# Minibinder variants against an ABM domain-containing protein

The target is an ABM domain-containing protein.

Target sequence: MKIFIRTFAAILTAMVITFPTMAFADSAYLEITLKIDSPDRGAAAGVYSKYKQPFLNEITGAKSKELLIREDDVQVLHGFSSLAEAEAYLSSELFNNDVVVGLKPYLKAAPEVRVYSVF

Starting binder sequence: SLKPTEAERQYYIRLLRYLLRRGKLSPVHERMAKGYLRALERNDEAAMAFLPESVFKRFLRTAIRQAAQ

The predicted pose of the binder on its target:
């Protein structure tokens, strides 16, 4: 005959209800808008596709990267966990040595570059 | 787009070298300073075309504040 004695101490620990402080890094978006002639759009999209996964894997704070297309232009919309990280990307080697170099042949006008904080 | 005059470009190069020598920059701002310094030293017009002046100026204000601590 086996006797198991279980003592349940009811520990009513004062639960500190921390409301989740939204550890709120203000997320950000970087918009890069390019005027790309119609014959070049396939090649420019190729640059986007080539560097999407490297961006997501290597760039600190990178959250998303999307190619947006309309009749008059194309835009790469980048999501970041913070404004500072979005701005730092513009100084990165991936951007300046790979992305900018790849886009150079297709640039017909100055790019439009804007950074936004998310409210 | 950052479009410095030659005098401004040389001034920014000296300033960035000073800020880096101070050794007070956060890791993120140290990387930014090195990247901007490289673009300016090379006079890399394509890289500077993708850099808004407001972004560069905001970086400078922050980096100067860090270096002063």
């Amino acid at each position: 005959m086996k006797i198991f004695i279980r003592t349940f101490a009811a520990i009513l620990t004062a639960m500190v209800i921390t409301f989740p402080t939204m550890a709120f890094a203000d997320s950000a978006y970087l918009e890069i808008t390019l005027k790309i002639d119609s014959p070049d759009r396939g090649a420019a999209a190729g640059v986007y596709s080539k560097y999407k996964q490297p961006f997501l894997n290597e760039i600190t704070g990178a959250k998303s990267k999307e190619l947006l297309i309309r009749e008059d232009d194309v835009q790469v919309l980048h999501g970041f966990s913070s404004l500072a990280e979005a701005e730092a990307y513009l100084s990165s080697e991936l951007f300046n040595n790979d992305v900018v170099v790849g886009l150079k042949p297709y640039l017909k006008a100055a790019p439009e570059v804007r950074v936004y904080s998310v409210f | 787009s950052l479009k410095p005059t030659e005098a401004e470009r040389q001034y920014y190069i000296r300033l960035l070298r000073y800020l880096l020598r101070r050794g007070k920059l956060s890791p993120v701002h140290e990387r930014m300073a090195k990247g901007y310094l490289r673009a300016l030293e090379r006079n890399d017009e394509a890289a500077m075309a993708f850099l808004p002046e407001s972004v560069f100026k905001r970086f400078l204000r922050t980096a100067i504040r860090q270096a002063a601590q």

Nothing here has been measured: all structures and all effects on binding are a model's predictions.

## G35N

The starting design is the first template. Its G35, in helix 2, only grazes target S91. Mutating it to asparagine gives a large predicted loss, and glycine stays.

N35 rests against S91 and hydrogen-bonds to its backbone, but binder M32 loses target E87 and binder L51 loses target L90. A side chain here probably wedges the surfaces apart.

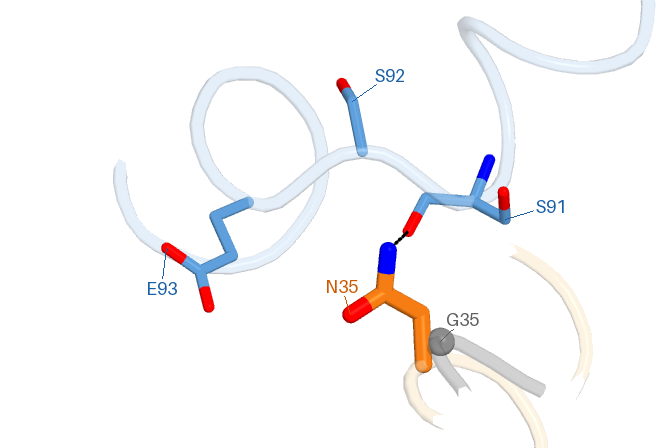
G35N beside target S91, S92 and E93, with the old residue in gray, the new side chain in orange and the target's residues in blue. Each close-up shows one of several predicted models, with close polar atoms joined by dashes; the text follows the consensus of the predictions, so the two can differ.

## L16I and K34R

Binder L16, in helix 1, and K34, in helix 2, have no steady contact with the target. The pair of conservative mutations is predicted to be advantageous, and this variant becomes the template.

Neither new side chain settles on the target, yet helix 2 gains contacts: binder V28 and M32 meet target A84, and binder R31 forms a salt bridge with target E85. The helix may sit better, though neither mutation can be credited alone.

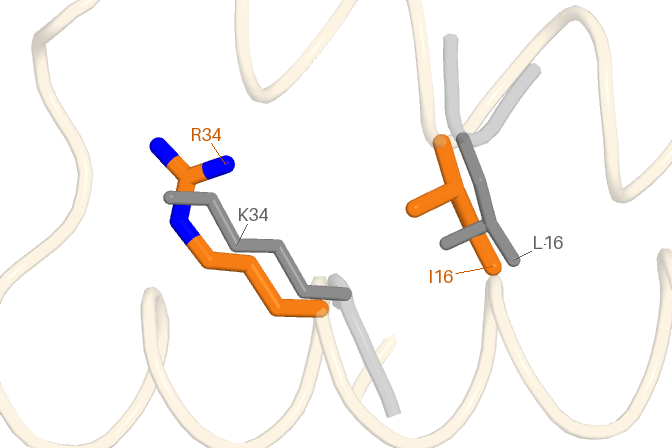
L16I and K34R, with no target residue near enough to draw.

## G35N again

Asparagine now replaces G35 in the updated template, where the glycine still just brushes target S91. The mutation is predicted to be strongly damaging and is dropped.

N35 again bonds to the S91 backbone, while binder M32 gains target S91 and binder P52 and V55 gain target L90. However, the contacts with target A84 and E85 disappear. The added bulk seems to shift helix 2, at a cost that the new contacts do not repay.

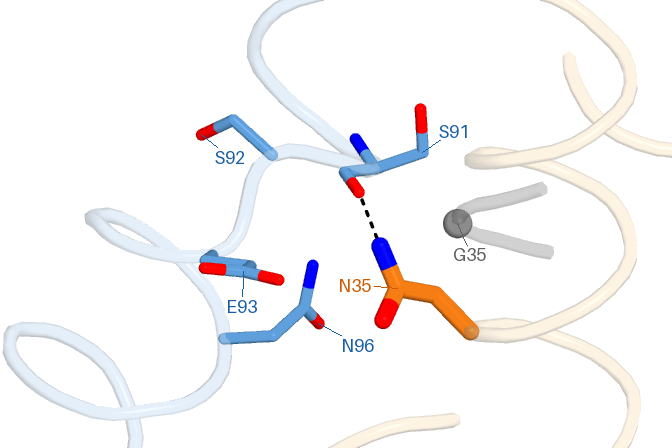
G35N with target S91, S92, E93 and N96.

## R31L

In binder helix 2, R31 pairs its positive charge with target E85. Leucine in its place brings a large predicted loss, so the template keeps arginine.

L31 only skims target S91, and binder M32 comes away from target A84. A short, uncharged side chain cannot form the salt bridge, which likely helps hold this part of the helix down.

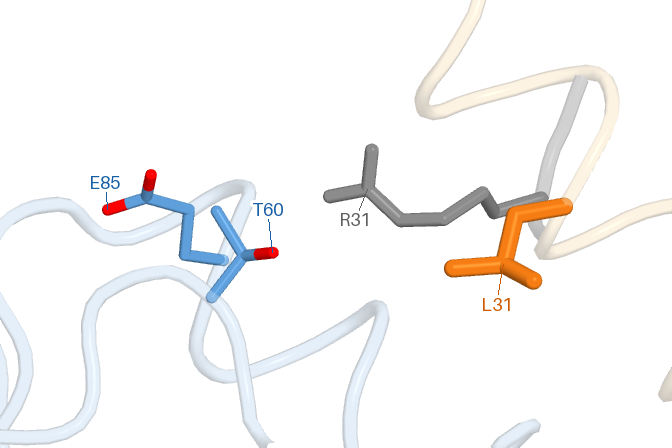
R31L with target T60 and E85.

## F50M

Binder F50 extends from helix 3 into a hydrophobic pocket formed by the target's strand residues I32 and L34, helical F95 and V100, and loop residues L107 and P111. Methionine is predicted to be tolerated, and the template is unchanged.

M50 retains F95, V100 and P111, while binder A46 loses target K104. A flexible nonpolar chain apparently fills enough of the pocket to stand in for the ring.

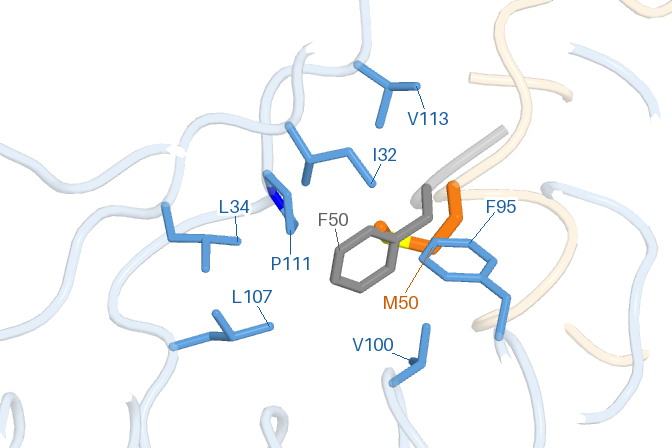
F50M among target I32, L34, F95, V100, L107 and P111.

## K3N and M32V

Binder K3 lies in a loop with no steady target contact, whereas M32, in helix 2, lies across target A84, E87 and A88. Together the mutations are predicted to be very damaging, and neither is kept.

N3 stays off the interface, V32 reaches only A88, and the salt bridge from binder R31 to target E85 breaks. Valine's short reach and poorer fit to helices make it the likelier cause, although it is not tested alone.

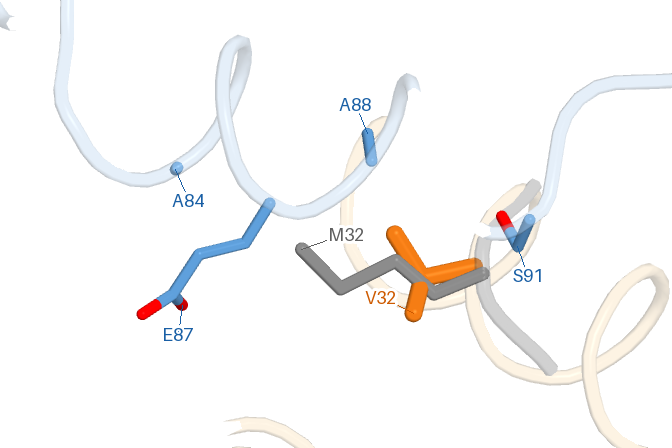
M32V with target A84, E87, A88 and S91.

## V55K

V55, in binder helix 4, leans on target E87. With lysine there, the predicted loss is large and valine is retained.

The model cannot place this variant on the target with confidence, so there are no new contacts to read. Lysine might look like a partner for the glutamate, but target L90, V113 and V115 are also close, and burying a charge among them may be too costly.

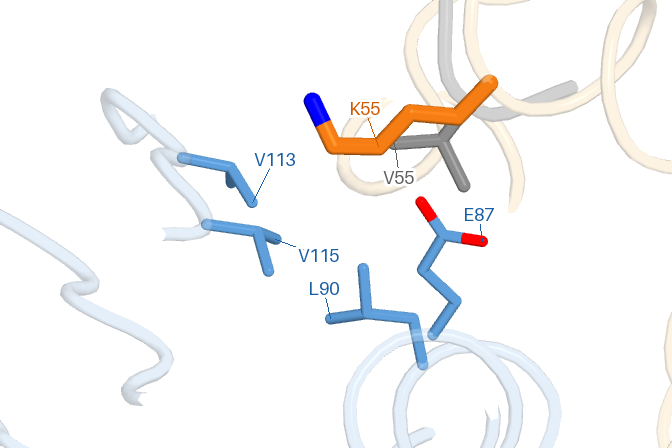
V55K with target E87, L90, V113 and V115.

## F50Y and R58P

Binder F50 fills the hydrophobic pocket, and R58, in helix 4, lies against target E87 and forms a salt bridge with it. This variant is predicted to be severely damaging and is set aside.

No reliable bound arrangement emerges. Tyrosine would bring a hydroxyl into nonpolar surroundings, while proline would remove the salt bridge and could disrupt the helix. Either or both may be responsible.

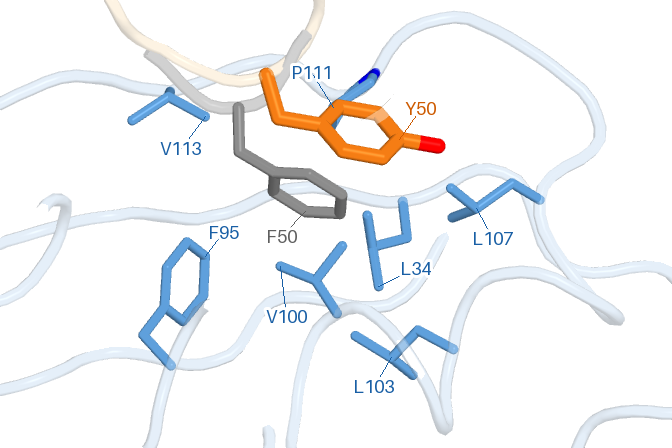
F50Y, laid onto the template's pose, with target L34, F95, V100, L103, L107 and P111.

## F50N

Here binder F50 alone changes, trading the ring that touches target F95, V100 and their pocket neighbors for a small amide. The result is a large predicted loss, and phenylalanine stays.

The binder's position on the target becomes uncertain. Since methionine is tolerated, the likely problem is that asparagine is too short and polar for the pocket, rather than that it lacks a ring.

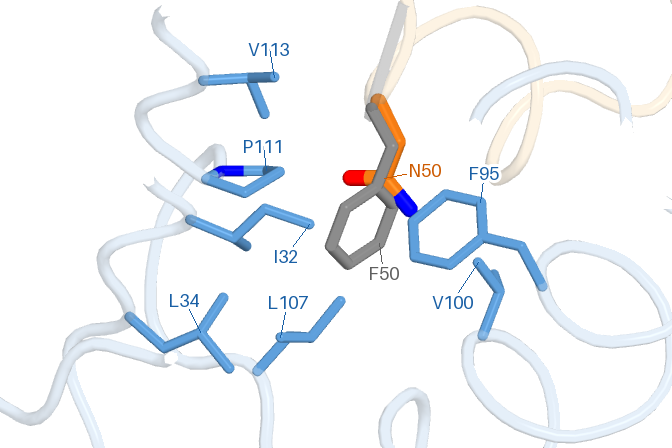
F50N, laid onto the template's pose, with target I32, L34, F95, V100, L107 and P111.

## L51E and R58K

Binder L51, in the loop after helix 3, contacts target L90, and binder R58 pairs with target E87. Mutating both is predicted to be highly damaging, leaving the template as it is.

The model finds no convincing complex. Glutamate against a leucine is the more obvious mismatch, since lysine preserves the charge at position 58, but the two effects cannot be separated.

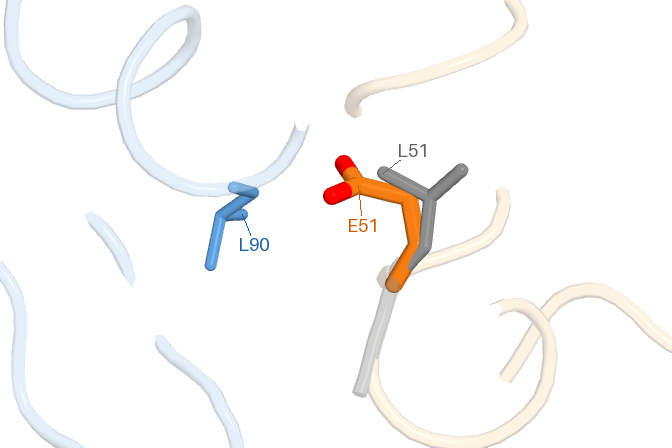
L51E, laid onto the template's pose, beside target L90.

## V55H

Histidine takes the place of binder V55, next to target E87. It is predicted to be tolerated, but is not carried forward.

H55 keeps E87 and adds target V115. Around target S91, binder R38 gains a backbone hydrogen bond and L51 gains a contact, while Y36 loses its own. Binder R58 also sits less closely against E87. These changes may balance out, and histidine, unlike lysine, can readily stay neutral beside nonpolar residues.

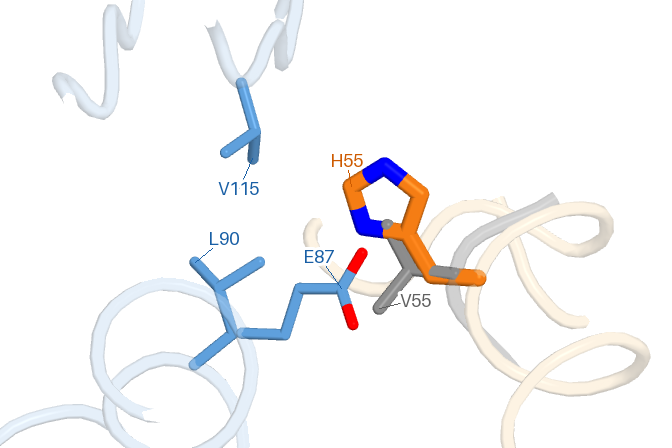
V55H with target E87, L90 and V115.

## G35L

This variant puts leucine at binder G35, where helix 2 passes lightly over target S91. A large predicted loss follows, and the mutation is discarded.

The model gives no dependable placement for the binder. With both a polar and a nonpolar replacement faring badly, lack of room is the simplest explanation: glycine probably lets the two helices approach closely.

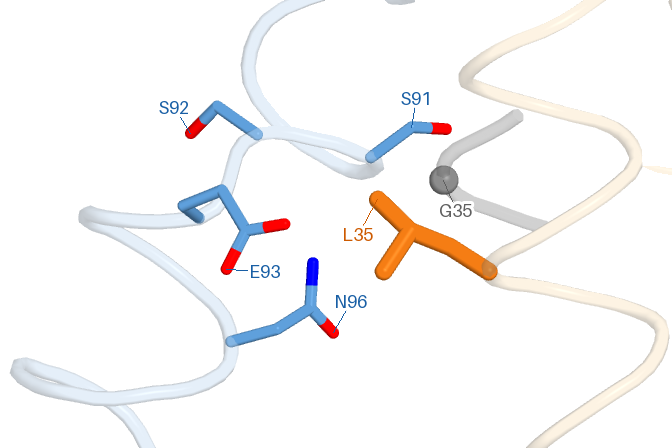
G35L with target S91, S92, E93 and N96.

## A46V

A46, in binder helix 3, touches target K104. Valine produces no clear predicted gain or loss, so alanine remains.

V46 holds K104 and also reaches target V100, but neighboring binder A47 loses target N96. The pocket's rim appears to have space for a slightly larger group, with one contact traded for another.

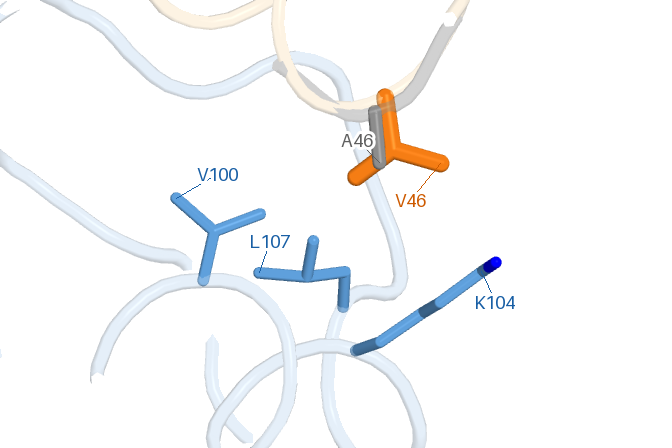
A46V with target V100, K104 and L107.

## T62I

Binder T62 sits in helix 4 and makes no lasting contact with the target. Isoleucine gives a predicted gain and joins the template.

I62 does not engage the target either, and binder R58 loses its close packing against target E87, so the contacts do not explain the gain. Isoleucine suits a helix better than threonine does and might steady the binder's own fold.

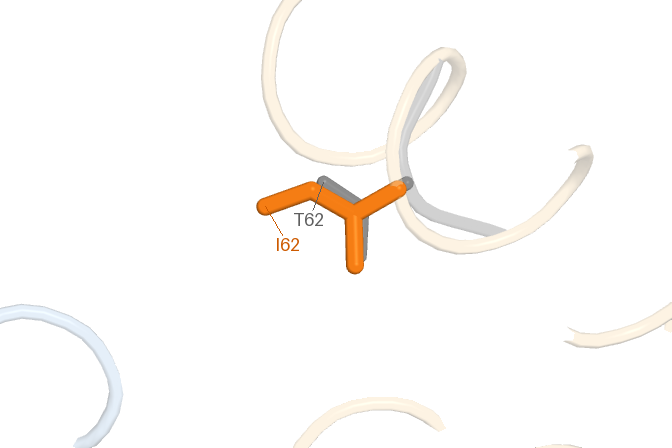
T62I, with no target residue near enough to draw.

## R31A and A49M

In this template, binder R31 touches target T60 as well as pairing with E85, and binder A49, in helix 3, barely reaches target P111. The double mutation is predicted to be damaging and is not adopted.

M49 settles against target A110 and P111, and binder F50 picks up target L103. A31, however, only grazes target S91, and binder V28 loses E85. As R31L also suggests, giving up the arginine is probably costly. The effect of A49M alone remains unknown.

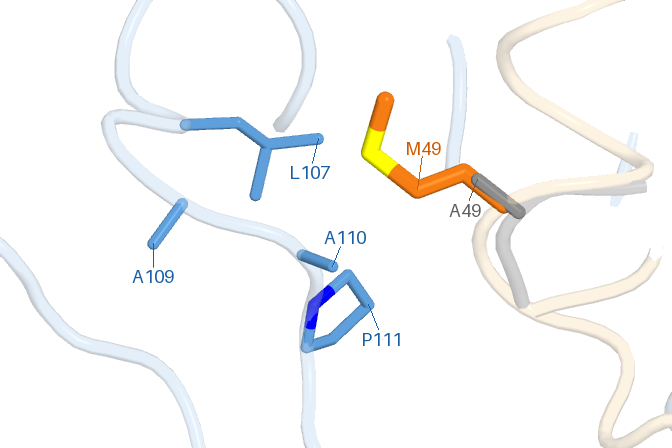
A49M with target L107, A109, A110 and P111.

## A39I

A39, in binder helix 2, has no steady partner on the target. The mutation to isoleucine is predicted to be advantageous and is carried forward.

I39 reaches target N96. Binder R38 gains a hydrogen bond to the backbone of target S91, and binder R58 again lies closely against target E87. The larger nonpolar side chain likely fills space that alanine leaves empty.

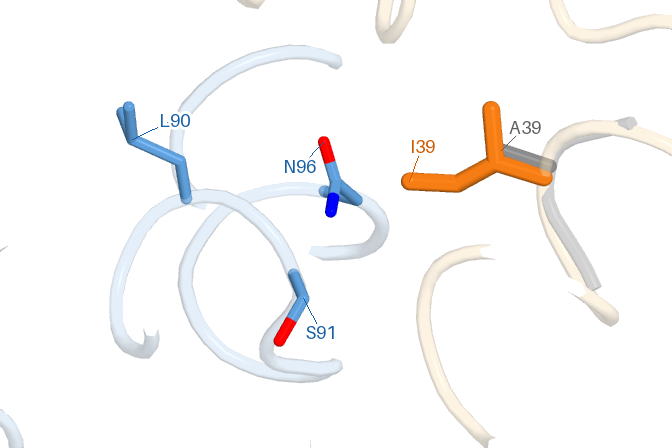
A39I with target L90, S91 and N96.

## F50W

Tryptophan replaces binder F50 in the pocket lined by target I32, L34, F95, V100, L107 and P111. The larger ring is predicted to be tolerated, and the template keeps phenylalanine.

W50 touches all of these and target L103 too, but binder R38 loses its bond to target S91 and binder A46 loses target K104. The pocket seems to accept the bulk at the price of small shifts elsewhere.

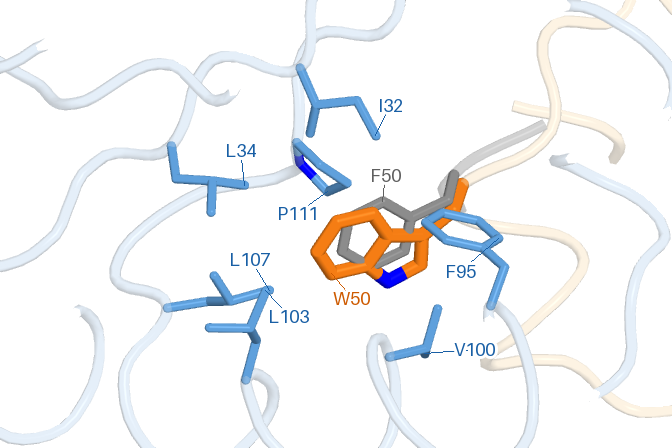
F50W among target I32, L34, F95, V100, L103, L107 and P111.

## I39M

Binder I39, which rests on target N96, becomes methionine. Predicted binding is about the same, and isoleucine stays.

M39 makes only glancing contact with target L90, S91 and N96, and the backbone hydrogen bond from binder R38 is lost. This suggests that nonpolar bulk at position 39 matters more than that bond or a snug fit to N96.

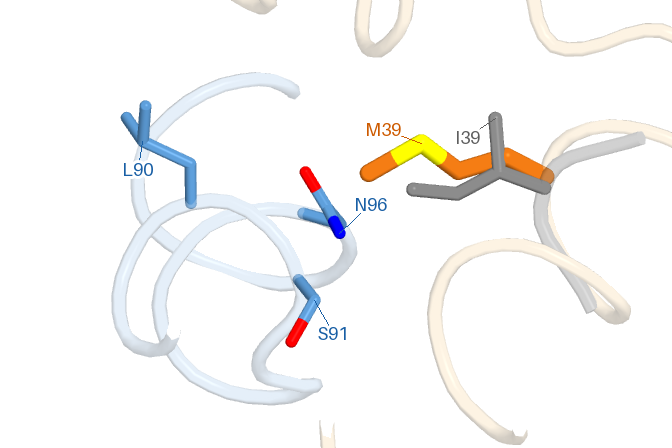
I39M with target L90, S91 and N96.

## The final template

The best design overall carries L16I, K34R, A39I and T62I. It shows a large predicted gain over the start, and its interface is modelled with confidence.

Final binder sequence: SLKPTEAERQYYIRLIRYLLRRGKLSPVHERMARGYLRILERNDEAAMAFLPESVFKRFLRIAIRQAAQ

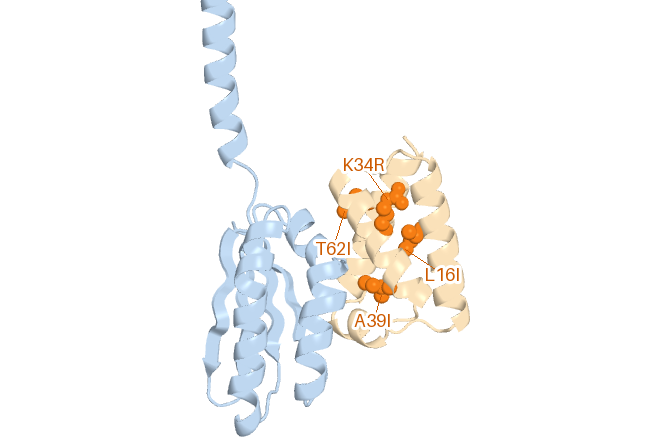
The final complex, with the target in pale blue, the binder in pale orange and the side chains that differ from the start as orange spheres.

## What the predictions favor

The predictions favor a large hydrophobic side chain at binder position 50, in the pocket around target F95 and V100. Phenylalanine, methionine and tryptophan serve about equally. Beside it, binder L51 and P52 cover target L90 and V113.

Along binder helix 2, they favor arginine at 31 for target E85, glycine at 35 opposite target S91, and isoleucine or methionine at 39 near target N96. In helix 4, valine or histidine suits position 55. Binder M32, L51 and R58 look worth keeping, though each is changed only alongside another mutation. Positions off the interface can also help, as T62I and the L16I and K34R pair suggest.

The changes to avoid in the binder are added bulk at 35, a small polar residue at 50, lysine at 55 and removal of the arginine at 31. Valine at 32, glutamate at 51 and proline at 58 are also suspect.